Designing a nanobody against tRNA pseudouridine synthase A

Our target was tRNA pseudouridine synthase A from Gemmatimonadota, an enzyme that converts uridine to pseudouridine in transfer RNA. The binder was a nanobody, a single antibody domain with three binding loops, CDR1 to CDR3, on a supporting framework. Every structure and binding effect you will meet here came from computation, and none was measured.

The target sequence: MAERTLQLVLHYDGSAFAGWQVQPGQRTVQGELERVLGGLCAAPVRVTGAGRTDAGVHARGQAAGITVPAHWTAEKMRRVLNDKLGGDVWVAAAFEMQPQFHARFSATGRRYSYTVGLDAGAASPFRRRWELPWDRDLDRELLAWCAERLMGRHAFYGFAVRGTAPETDDHVCEVRLARWRAVTHDDVRQLVFDVAANRFLHHMVRFLVGTMLAVASGARPKEDFPALLTAAANDEVAPPAPPAGLCLEQVDYPPDLYLEPPTV

The starting nanobody: EVQLVESGGGQVETGGSLRLSCQASGSISGIFNMAWFRQRPGKEREFVATINLIDGTITYGSSVKGRFTISRDNAKSTVYLQMNSLKPEDTAVYYCYAQTRTSRSWGQGTQVTVSS

The predicted pose of the binder on its target:
């Protein structure tokens, strides 16, 4: 039986989902994709994601892997999936991949953004779905100070949900980008945290942002941030930032895992 | 749409050096990854080097590691491949590659010939 391995690049509005991962009785992004694909292929199709996004977390670049009968070209699958999916999941692109491609294990990096809205309009229902409204002062130099300390390799026990990784997991992640940037257009004022690493732990970005905001607002001393980077457990971490501001932006794969479409 | 133009190819003796350039134009703001591939005579296209434009991560193919260096200019529109200690088996058409979240683009290629 001839098969084809595809990568799907997904956008989703996470607001109505209980996260990526299938759970009994819950609407999840993985569950919706598997339901639609099962109907299209007349057989169960496993969908593997590059990252498990929490309930309410969005994506503009989640990568999913599927194996389907070979008559499903990448473009045909993208078009038909978009015709069948609801308005809160969209296949932005599809690529044919080498057979050994695995959406999680082949990934060399992930990038997230977290958006904090600083102007009064951030509280609007049309904006708070995508960003955290913040009506208090934030020390931007402290935000930058925290982000600088994230760079490089750390064991992120202090910023991860306890017991969600295998016991042998050393919790080491290599952070390759960490920065807060100001975005201003019209009357909109935002701070956006960009972070990229080889991998992320459960809730990690939301814990990082939650603690940085606590430090930058004066609710915690700045020394708590580097202390958590060396901590053996997450007993002292600030609550995770709300999911609405978080978006999975991009997943990277080695270019040689992509197959060329046939020449027409 | 992204257009890629390679330059810098040519003929060189074994042990020599060449520097390839790739200039990207068009809708370039979404490019997060650029790479070089090559196609040797009678072979399939193979990976040479890649650079992530967001975080700077670089990876090389095993056959060129230590001899080739990928880099970019500060404007992020041009990527280079410095090829040192060239061997006859490096003879190939070298292709520039660019990737956005939703697309992959290839250049027309530039010929590199390494003579003994």
């Amino acid at each position: 039986m001839a098969e084809r391995t595809l990568q799907l690049v997904l956008h989703y509005d996470g607001s109505a989902f209980a996260g990526w991962q299938v759970q009994p009785g819950q609407r999840t992004v993985q569950g919706e994709l598997e339901r639609v694909l099962g109907g299209l292929c007349a057989a169960p199709v496993r969908v593997t994601g590059a990252g498990r996004t929490d309930a309410g977390v969005h994506a503009r670049g989640q990568a999913a892997g599927i194996t389907v009968p070979a008559h499903w070209t990448a473009e045909k699958m993208r078009r038909v999936l978009n015709d069948k999916l609801g308005g809160d999941v969209w296949v932005a692109a599809a690529f044919e991949m080498q057979p050994q491609f695995h959406a999680r294990f082949s990934a060399t990096g992930r990038r997230y953004s977290y958006t904090v809205g600083l102007d009064a309009g951030a509280a609007s229902p049309f904006r708070r779905r995508w960003e955290l409204p913040w009506d208090r002062d934030l020390d931007r130099e402290l935000l930058a100070w925290c982000a600088e300390r994230l760079m490089g390799r750390h064991a992120f026990y202090g910023f991860a949900v306890r017991g969600t990784a295998p016991e042998t997991d050393d919790h080491v992640c290599e952070v390759r980008l960490a920065r807060w940037r100001a975005v201003t257009h019209d009357d909109v004022r935002q701070l956006v945290f960009d972070v990229a690493a080889n991998r992320f732990l459960h809730h990690m970005v939301r814990f990082l942002v939650g603690t940085m905001l606590a430090v930058a607002s004066g609710a915690r001393p700045k020394e708590d941030f580097p202390a958590l980077l060396t901590a053996a457990a997450n007993d002292e971490v600030a609550p995770p930032a709300p999911p609405a501001g978080l978006c999975l932006e991009q997943v990277d794969y080695p270019p040689d895992l992509y197959l060329e479409p046939p020449t027409v | 749409e992204v257009q890629l133009v390679e330059s810098g190819g040519g003929q060189v003796e074994t042990g020599g050096s060449l520097r390839l350039s790739c200039q990207a134009s068009g809708s370039i703001s979404g490019i997060f990854n650029m790479a070089w591939f090559r196609q040797r005579p009678g072979k399939e296209r193979e990976f040479v080097a890649t650079i992530n434009l967001i975080d700077g991560t670089i990876t090389y193919g095993s056959s060129v590691k230590g001899r080739f260096t990928i880099s970019r200019d500060n404007a992020k529109s041009t990527v280079y491949l410095q090829m040192n200690s060239l061997k006859p088996e490096d003879t190939a058409v070298y292709y520039c590659y660019a990737q956005t979240r939703t697309s992959r683009s290839w250049g027309q290629g530039t010929q590199v010939t390494v003579s003994s």

The site lay across several strands of the target and a stretch near its C-terminus. The strands offered nonpolar side chains at Ala92, Ala93 and Phe95, positive charges at Arg111 and Arg176, and polar groups at Gln250 and Asp252. Beyond them came a short helix bearing Pro255 and Asp256, then a loop with Tyr258 and Glu260.

In the starting model, the nanobody's CDR1 and CDR2 lay near the target's Asp252, its framework covered the short helix, and its CDR3 reached toward Phe95 and Tyr258. I number both chains sequentially, without an antibody numbering scheme. A script chose the substitutions, all in the binder, and each variant was built on the running best and compared with it.

1. When N52L, I54V and S103N were applied together, contact with the target was predicted to weaken sharply. The binder's Asn52, in CDR2, had made a hydrogen bond to the target's Asp252. Its neighbour Ile54 had only grazed the target's Arg111 and Leu177, and Ser103, in CDR3, had just reached Phe95. The variant could not be placed reliably on the target. Leucine cannot form that hydrogen bond, which made N52L a natural suspect, but three simultaneous changes left the question open.

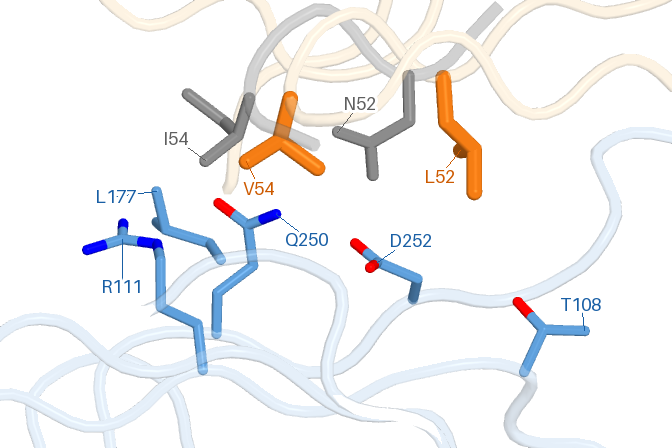
N52L and I54V are shown near the target's Arg111, Leu177 and Asp252, with old side chains in gray, new ones in orange and target residues in blue. Dashes in these pictures mark polar contacts in a single prediction; the text goes by what most predictions agree on, which may be fewer bonds.

2. Next came Q99M, and this binder was predicted to bind far more weakly than the running best. Gln99, in CDR3, had hydrogen-bonded to the target's Tyr258, whereas with methionine no dependable binding arrangement emerged. Methionine is about as long as glutamine but lacks its amide, so I would infer that the polar tip mattered here.

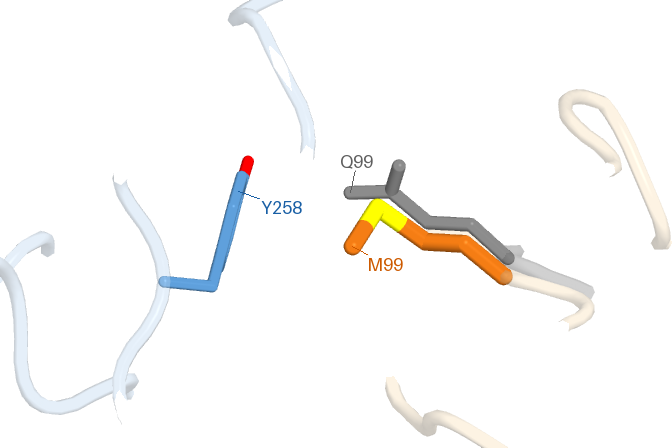
Q99M is shown beside the target's Tyr258.

3. The R104N variant probably bound much less strongly, according to the prediction. Arg104, in CDR3, had done several jobs at once. It lay against the target's Phe95 and Tyr258, hydrogen-bonded to the backbone of Leu259 and formed a salt bridge with Glu260. With asparagine, the binder's position became uncertain. A short, neutral side chain presumably could neither span those rings nor complement the acid.

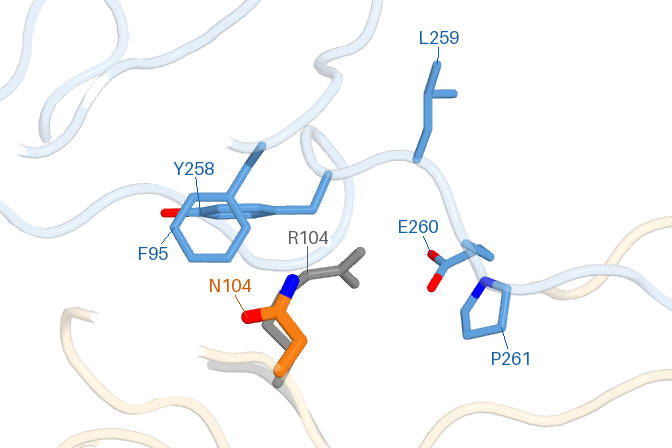
R104N is shown with the target's Phe95, Tyr258, Leu259 and Glu260.

4. Adding T50N to the binder was expected to make binding tighter. Position 50, in CDR2, rested on the target's Pro255 both as threonine and as asparagine. The new contact appeared elsewhere, as the binder's Asn33, in CDR1, gained a hydrogen bond to the target's Asp252. The benefit may therefore have been indirect, through a small adjustment in how the loops sat. We carried T50N forward in the new running best.

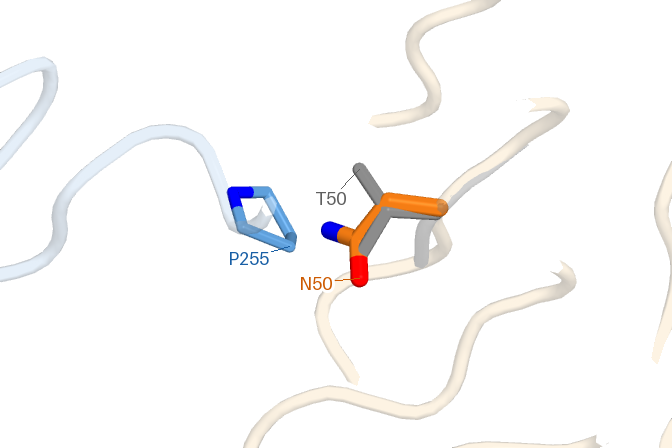
T50N is shown next to the target's Pro255.

5. For this binder, R104P greatly hindered predicted binding. In the running best, Arg104 lay along the target's Phe95 and Tyr258, and the proline variant gave no trustworthy model of the complex. Proline is short and constrains the backbone, but since asparagine had fared similarly, the simplest shared explanation was the loss of arginine's long side chain.

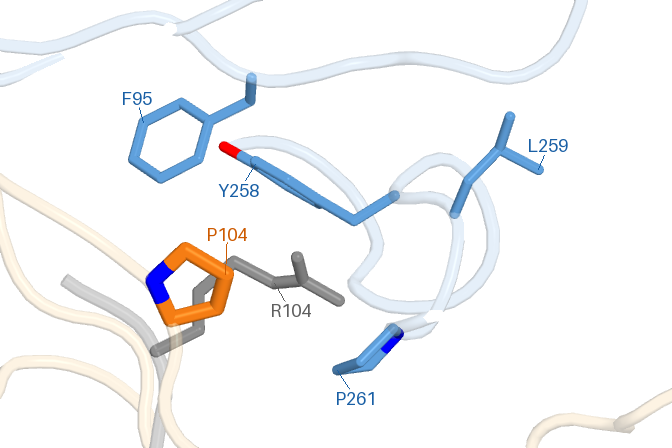
R104P is shown near the target's Phe95 and Tyr258.

6. With N50G, T57D and T102I applied, the modelled hold on the target weakened considerably. Beforehand, the binder's Asn50 had sat on the target's Pro255, Thr57 in CDR2 had brushed Arg176, and Thr102 in CDR3 had nestled against Ala92 and Ala93. Afterwards, there was no reliable placement from which to read contacts. The variant removed a side chain, added a charge and enlarged a packed residue all at once, so none could be singled out.

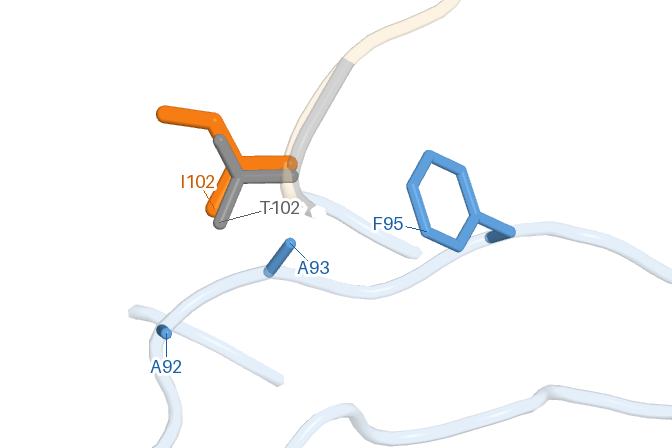
T102I is shown near the target's Ala92, Ala93 and Phe95, with the variant laid onto the earlier design's pose.

7. Q99L was evaluated, and the binder came out far weaker than the running best in predicted binding. Leucine could not reproduce the hydrogen bond from Gln99 to the target's Tyr258, and again the binder's placement was unresolved. Two differently shaped nonpolar side chains had now given the same result, strengthening the inference that this position needed a hydrogen-bonding group.

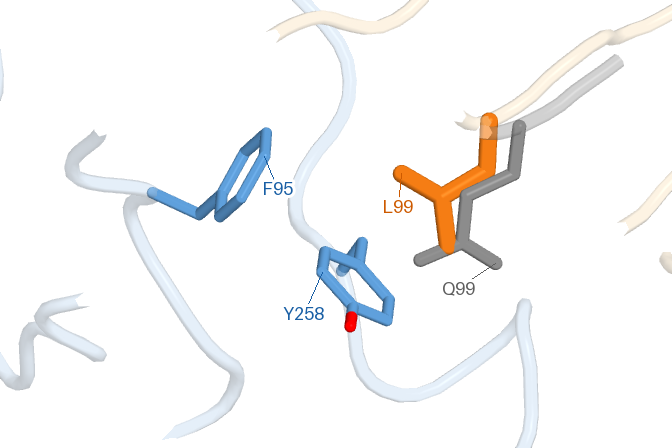
Q99L is shown with the target's Phe95 and Tyr258.

8. The T102W variant was computed to bind much less strongly. The binder's Thr102 had fitted against both Ala92 and Ala93 on the target, while tryptophan kept only the contact with Ala92. A larger side chain thus bought no additional packing. Most likely the indole ring was too bulky for a spot where the loop ran close to the target's strand.

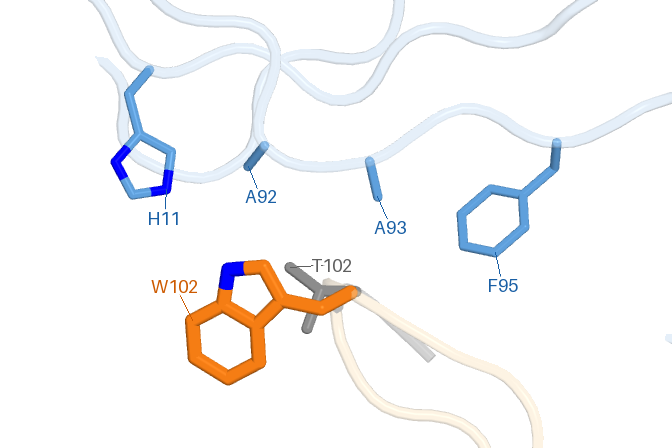
T102W is shown among the target's His11, Ala92, Ala93 and Phe95.

9. Adding T57F made predicted binding tighter. Where threonine had hardly reached the target's Arg176, phenylalanine packed against it. An aromatic face suits arginine, whose flat, positively charged end can lie over a ring. Nearby in CDR2, the binder's Ile54 gained packing on the target's Arg111, and Asp55 on Ala196, suggesting that the whole loop had settled closer. This variant became the running best.

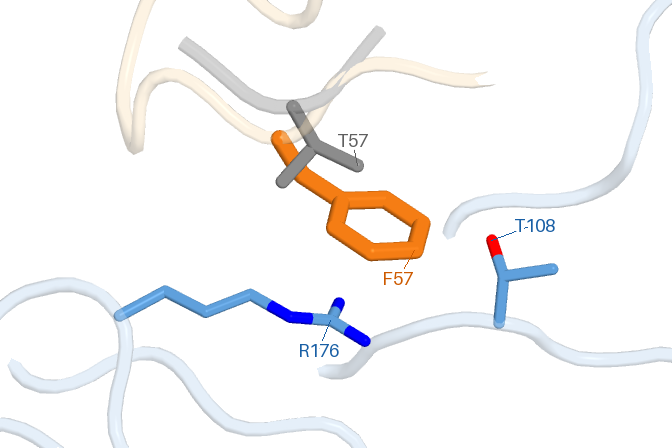
T57F is shown beside the target's Thr108 and Arg176.

10. For this binder, N33Y was predicted to hinder binding severely. Asn33 had been hydrogen-bonded to the target's Asp252, and with tyrosine the nanobody found no convincing position on the target. Tyrosine can donate a hydrogen bond too, but from the far end of a large, rigid ring. My reading is that there was probably too little room for it.

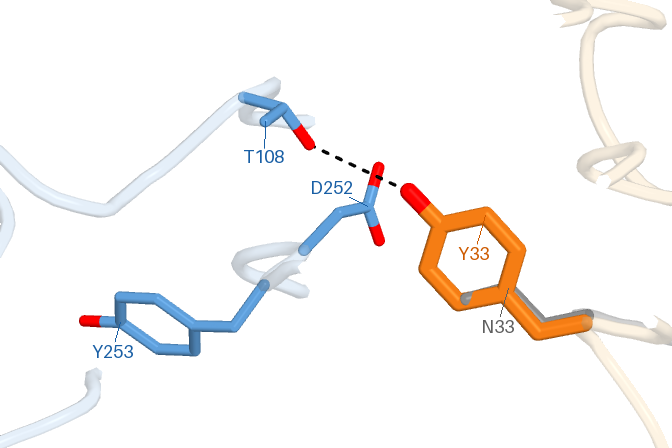
N33Y is shown near the target's Asp252 and Tyr253.

11. When N33Q, Y97L and R101A were applied, contact with the target was expected to strengthen. The binder's Gln33 gave up the hydrogen bond to the target's Asp252 and only skimmed Tyr253 and Pro255. In CDR3, Leu97 touched Pro255 more lightly than tyrosine had. Arg101 had made a salt bridge and a backbone hydrogen bond with the target's Glu249, but had also sat close to the like charges of Arg60 and Arg111. Alanine shed all of these and lightly touched Val9, Ala93, Phe95 and Gln250. Elsewhere, the binder's Ala35 gained packing on Pro255 and Gln99 on Tyr258, while Arg104 lost a hydrogen bond to the Leu259 backbone and Asp55 came near the like-charged Asp252. Relief of repulsion or a closer fit could have outweighed the losses, though no single substitution could be credited. All three went into the new running best.

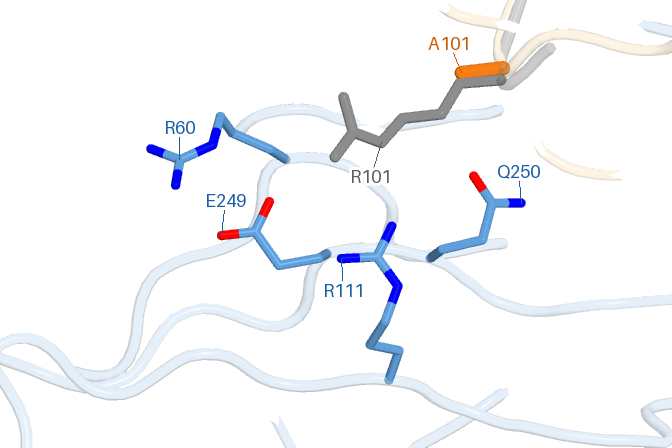
R101A is shown with the target's Arg60, Arg111, Glu249 and Gln250.

12. We then evaluated I54V, T102V and S103N, and this binder was predicted to bind about as strongly as the running best. Val54 still lay on the target's Arg111, Val102 still met Ala92 and Ala93, and Asn103 grazed Phe95 as serine had. Valine has nearly the shape of threonine, so size seemed to matter more than the hydroxyl at position 102. Tolerance of I54V and S103N also pointed back to N52L in the first variant, although the surrounding design had since changed. The running best stayed as it was.

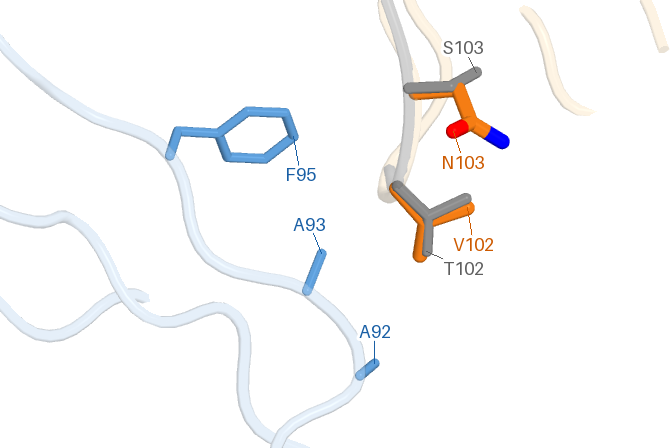
T102V and S103N are shown near the target's Ala92, Ala93 and Phe95.

13. The Q33I variant probably bound less strongly, going by the computation. The binder's Gln33 had lightly touched the target's Tyr253 and Pro255, and isoleucine kept only the touch on Pro255. So small a change in contacts explained little. Taken with the asparagine and tyrosine results, it hinted that a slender, polar side chain suited this position.

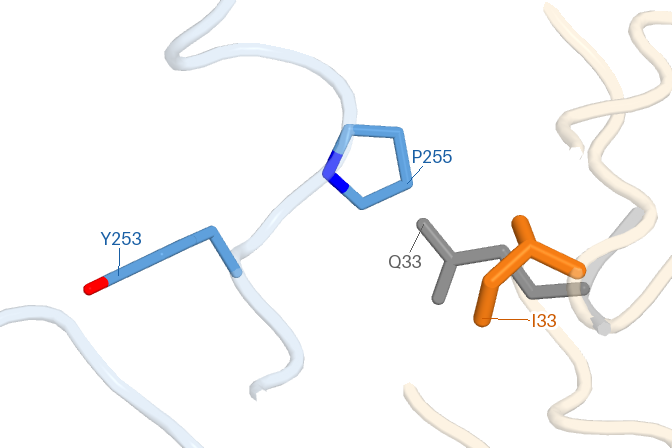
Q33I is shown beside the target's Tyr253 and Pro255.

14. Introducing F57V was expected to make binding weaker. Phe57 had covered the target's Arg176, whereas valine made no lasting contact with the target. The binder's Asp55 picked up a salt bridge to Arg176, but that apparently did not make up for the missing ring. Like the original threonine, valine seemed too short.

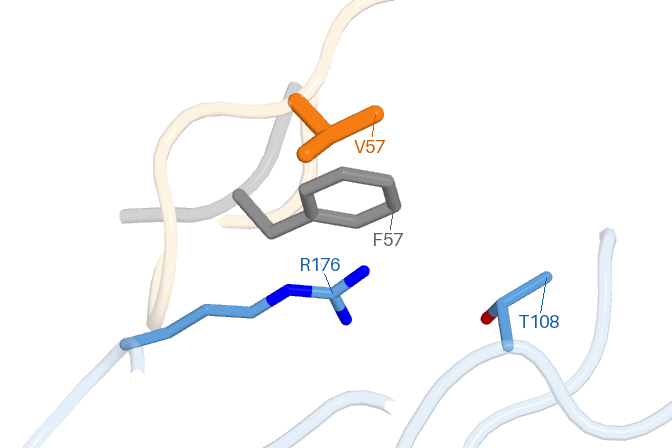
F57V is shown with the target's Thr108 and Arg176.

15. For this binder, I54L, F57Y and R104K together hindered predicted binding greatly. Leu54 and Tyr57 kept their packing on the target's Arg111 and Arg176, respectively. Lys104 preserved the salt bridge to Glu260 and the contact with Tyr258, but lost the packing on Phe95 and a hydrogen bond that arginine had been making to the Pro255 backbone. The visible losses were all at position 104, suggesting that positive charge alone could not replace arginine's broad, flat end, though R104K was not tested alone.

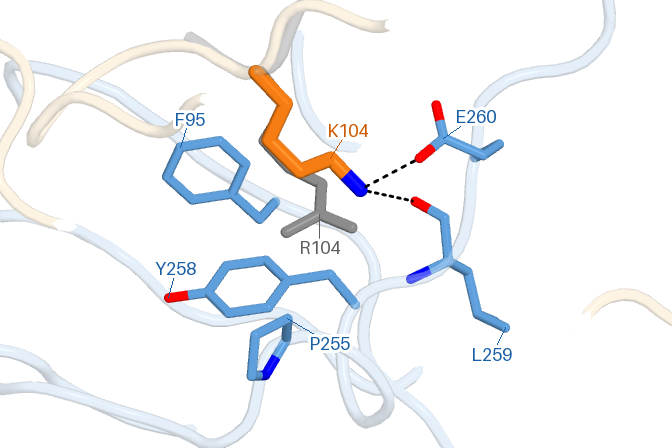
R104K is shown with the target's Phe95, Pro255, Tyr258 and Glu260.

16. When F57D was applied, the modelled interaction weakened. Aspartate still packed against the target's Arg176 and even added a salt bridge to it, so the contacts alone did not account for the result. One possibility is that pairing charges, which costs them some of their surrounding water, was worth less here than a broad aromatic face.

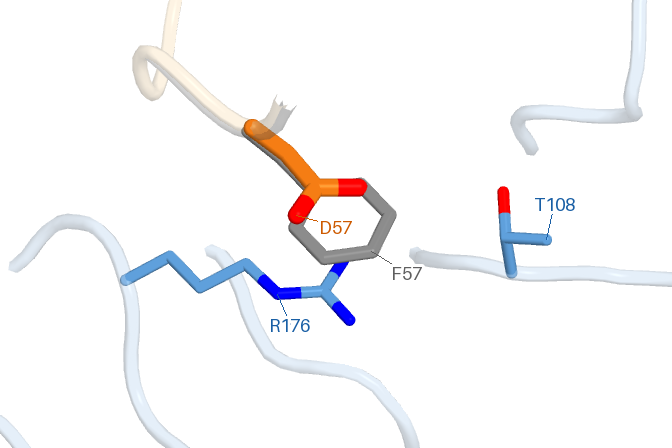
F57D is shown next to the target's Thr108 and Arg176.

17. F57W was evaluated, and this binder was expected to bind about as strongly as the running best. Tryptophan lay on the target's Arg176 as phenylalanine had, and also reached Glu174. A ring over the arginine appeared to be what counted, with no clear return on the extra surface. We kept Phe57.

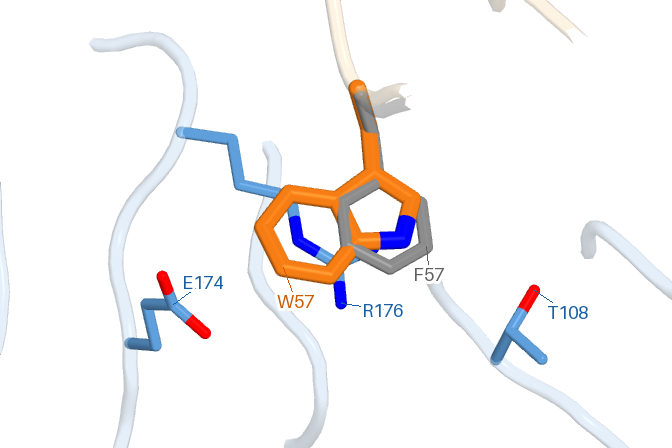
F57W is shown with the target's Glu174 and Arg176.

The best design overall was therefore variant 11, carrying N33Q, T50N, T57F, Y97L and R101A. It was predicted to bind far better than the starting nanobody, and its interface was modelled with confidence.

The final sequence: EVQLVESGGGQVETGGSLRLSCQASGSISGIFQMAWFRQRPGKEREFVANINLIDGFITYGSSVKGRFTISRDNAKSTVYLQMNSLKPEDTAVYYCLAQTATSRSWGQGTQVTVSS

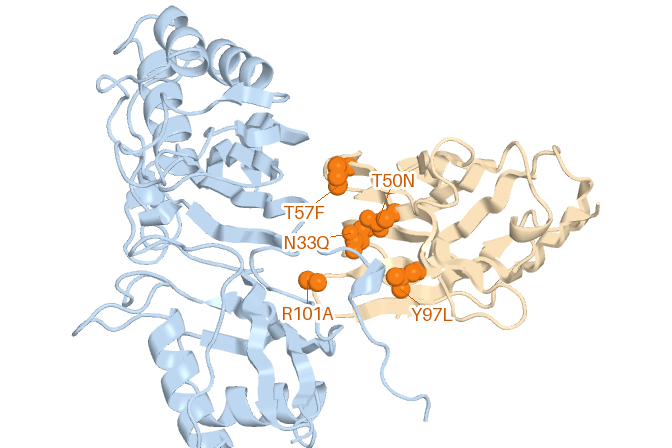
The whole final complex is shown with the target in pale blue, the binder in pale orange and the side chains that differ from the start as orange spheres.

So what did this target want from a binder? In CDR3, the predictions favored arginine at position 104, spanning the target's Phe95 and Tyr258 and pairing with Glu260, and a hydrogen-bonding glutamine at 99 for Tyr258. At 102 they favored a compact residue, such as threonine or valine, against Ala92 and Ala93. In CDR2, they favored phenylalanine or tryptophan at 57 over Arg176, asparagine rather than threonine at 50 on Pro255 and, less certainly, asparagine at 52 for Asp252. Glutamine at 33, leucine at 97 and alanine at 101 were favored as a set.

The binder's Phe32 on the target's Gln250, Phe37 and Phe47 on Pro255 and Asp256, and Trp106 on Glu260 were present in both the starting and final models, but were never varied. The predictions argued against shortening the side chain at 104, nonpolar replacements at 99, large rings at 33 or 102, and small residues at 57, even one that offered a salt bridge.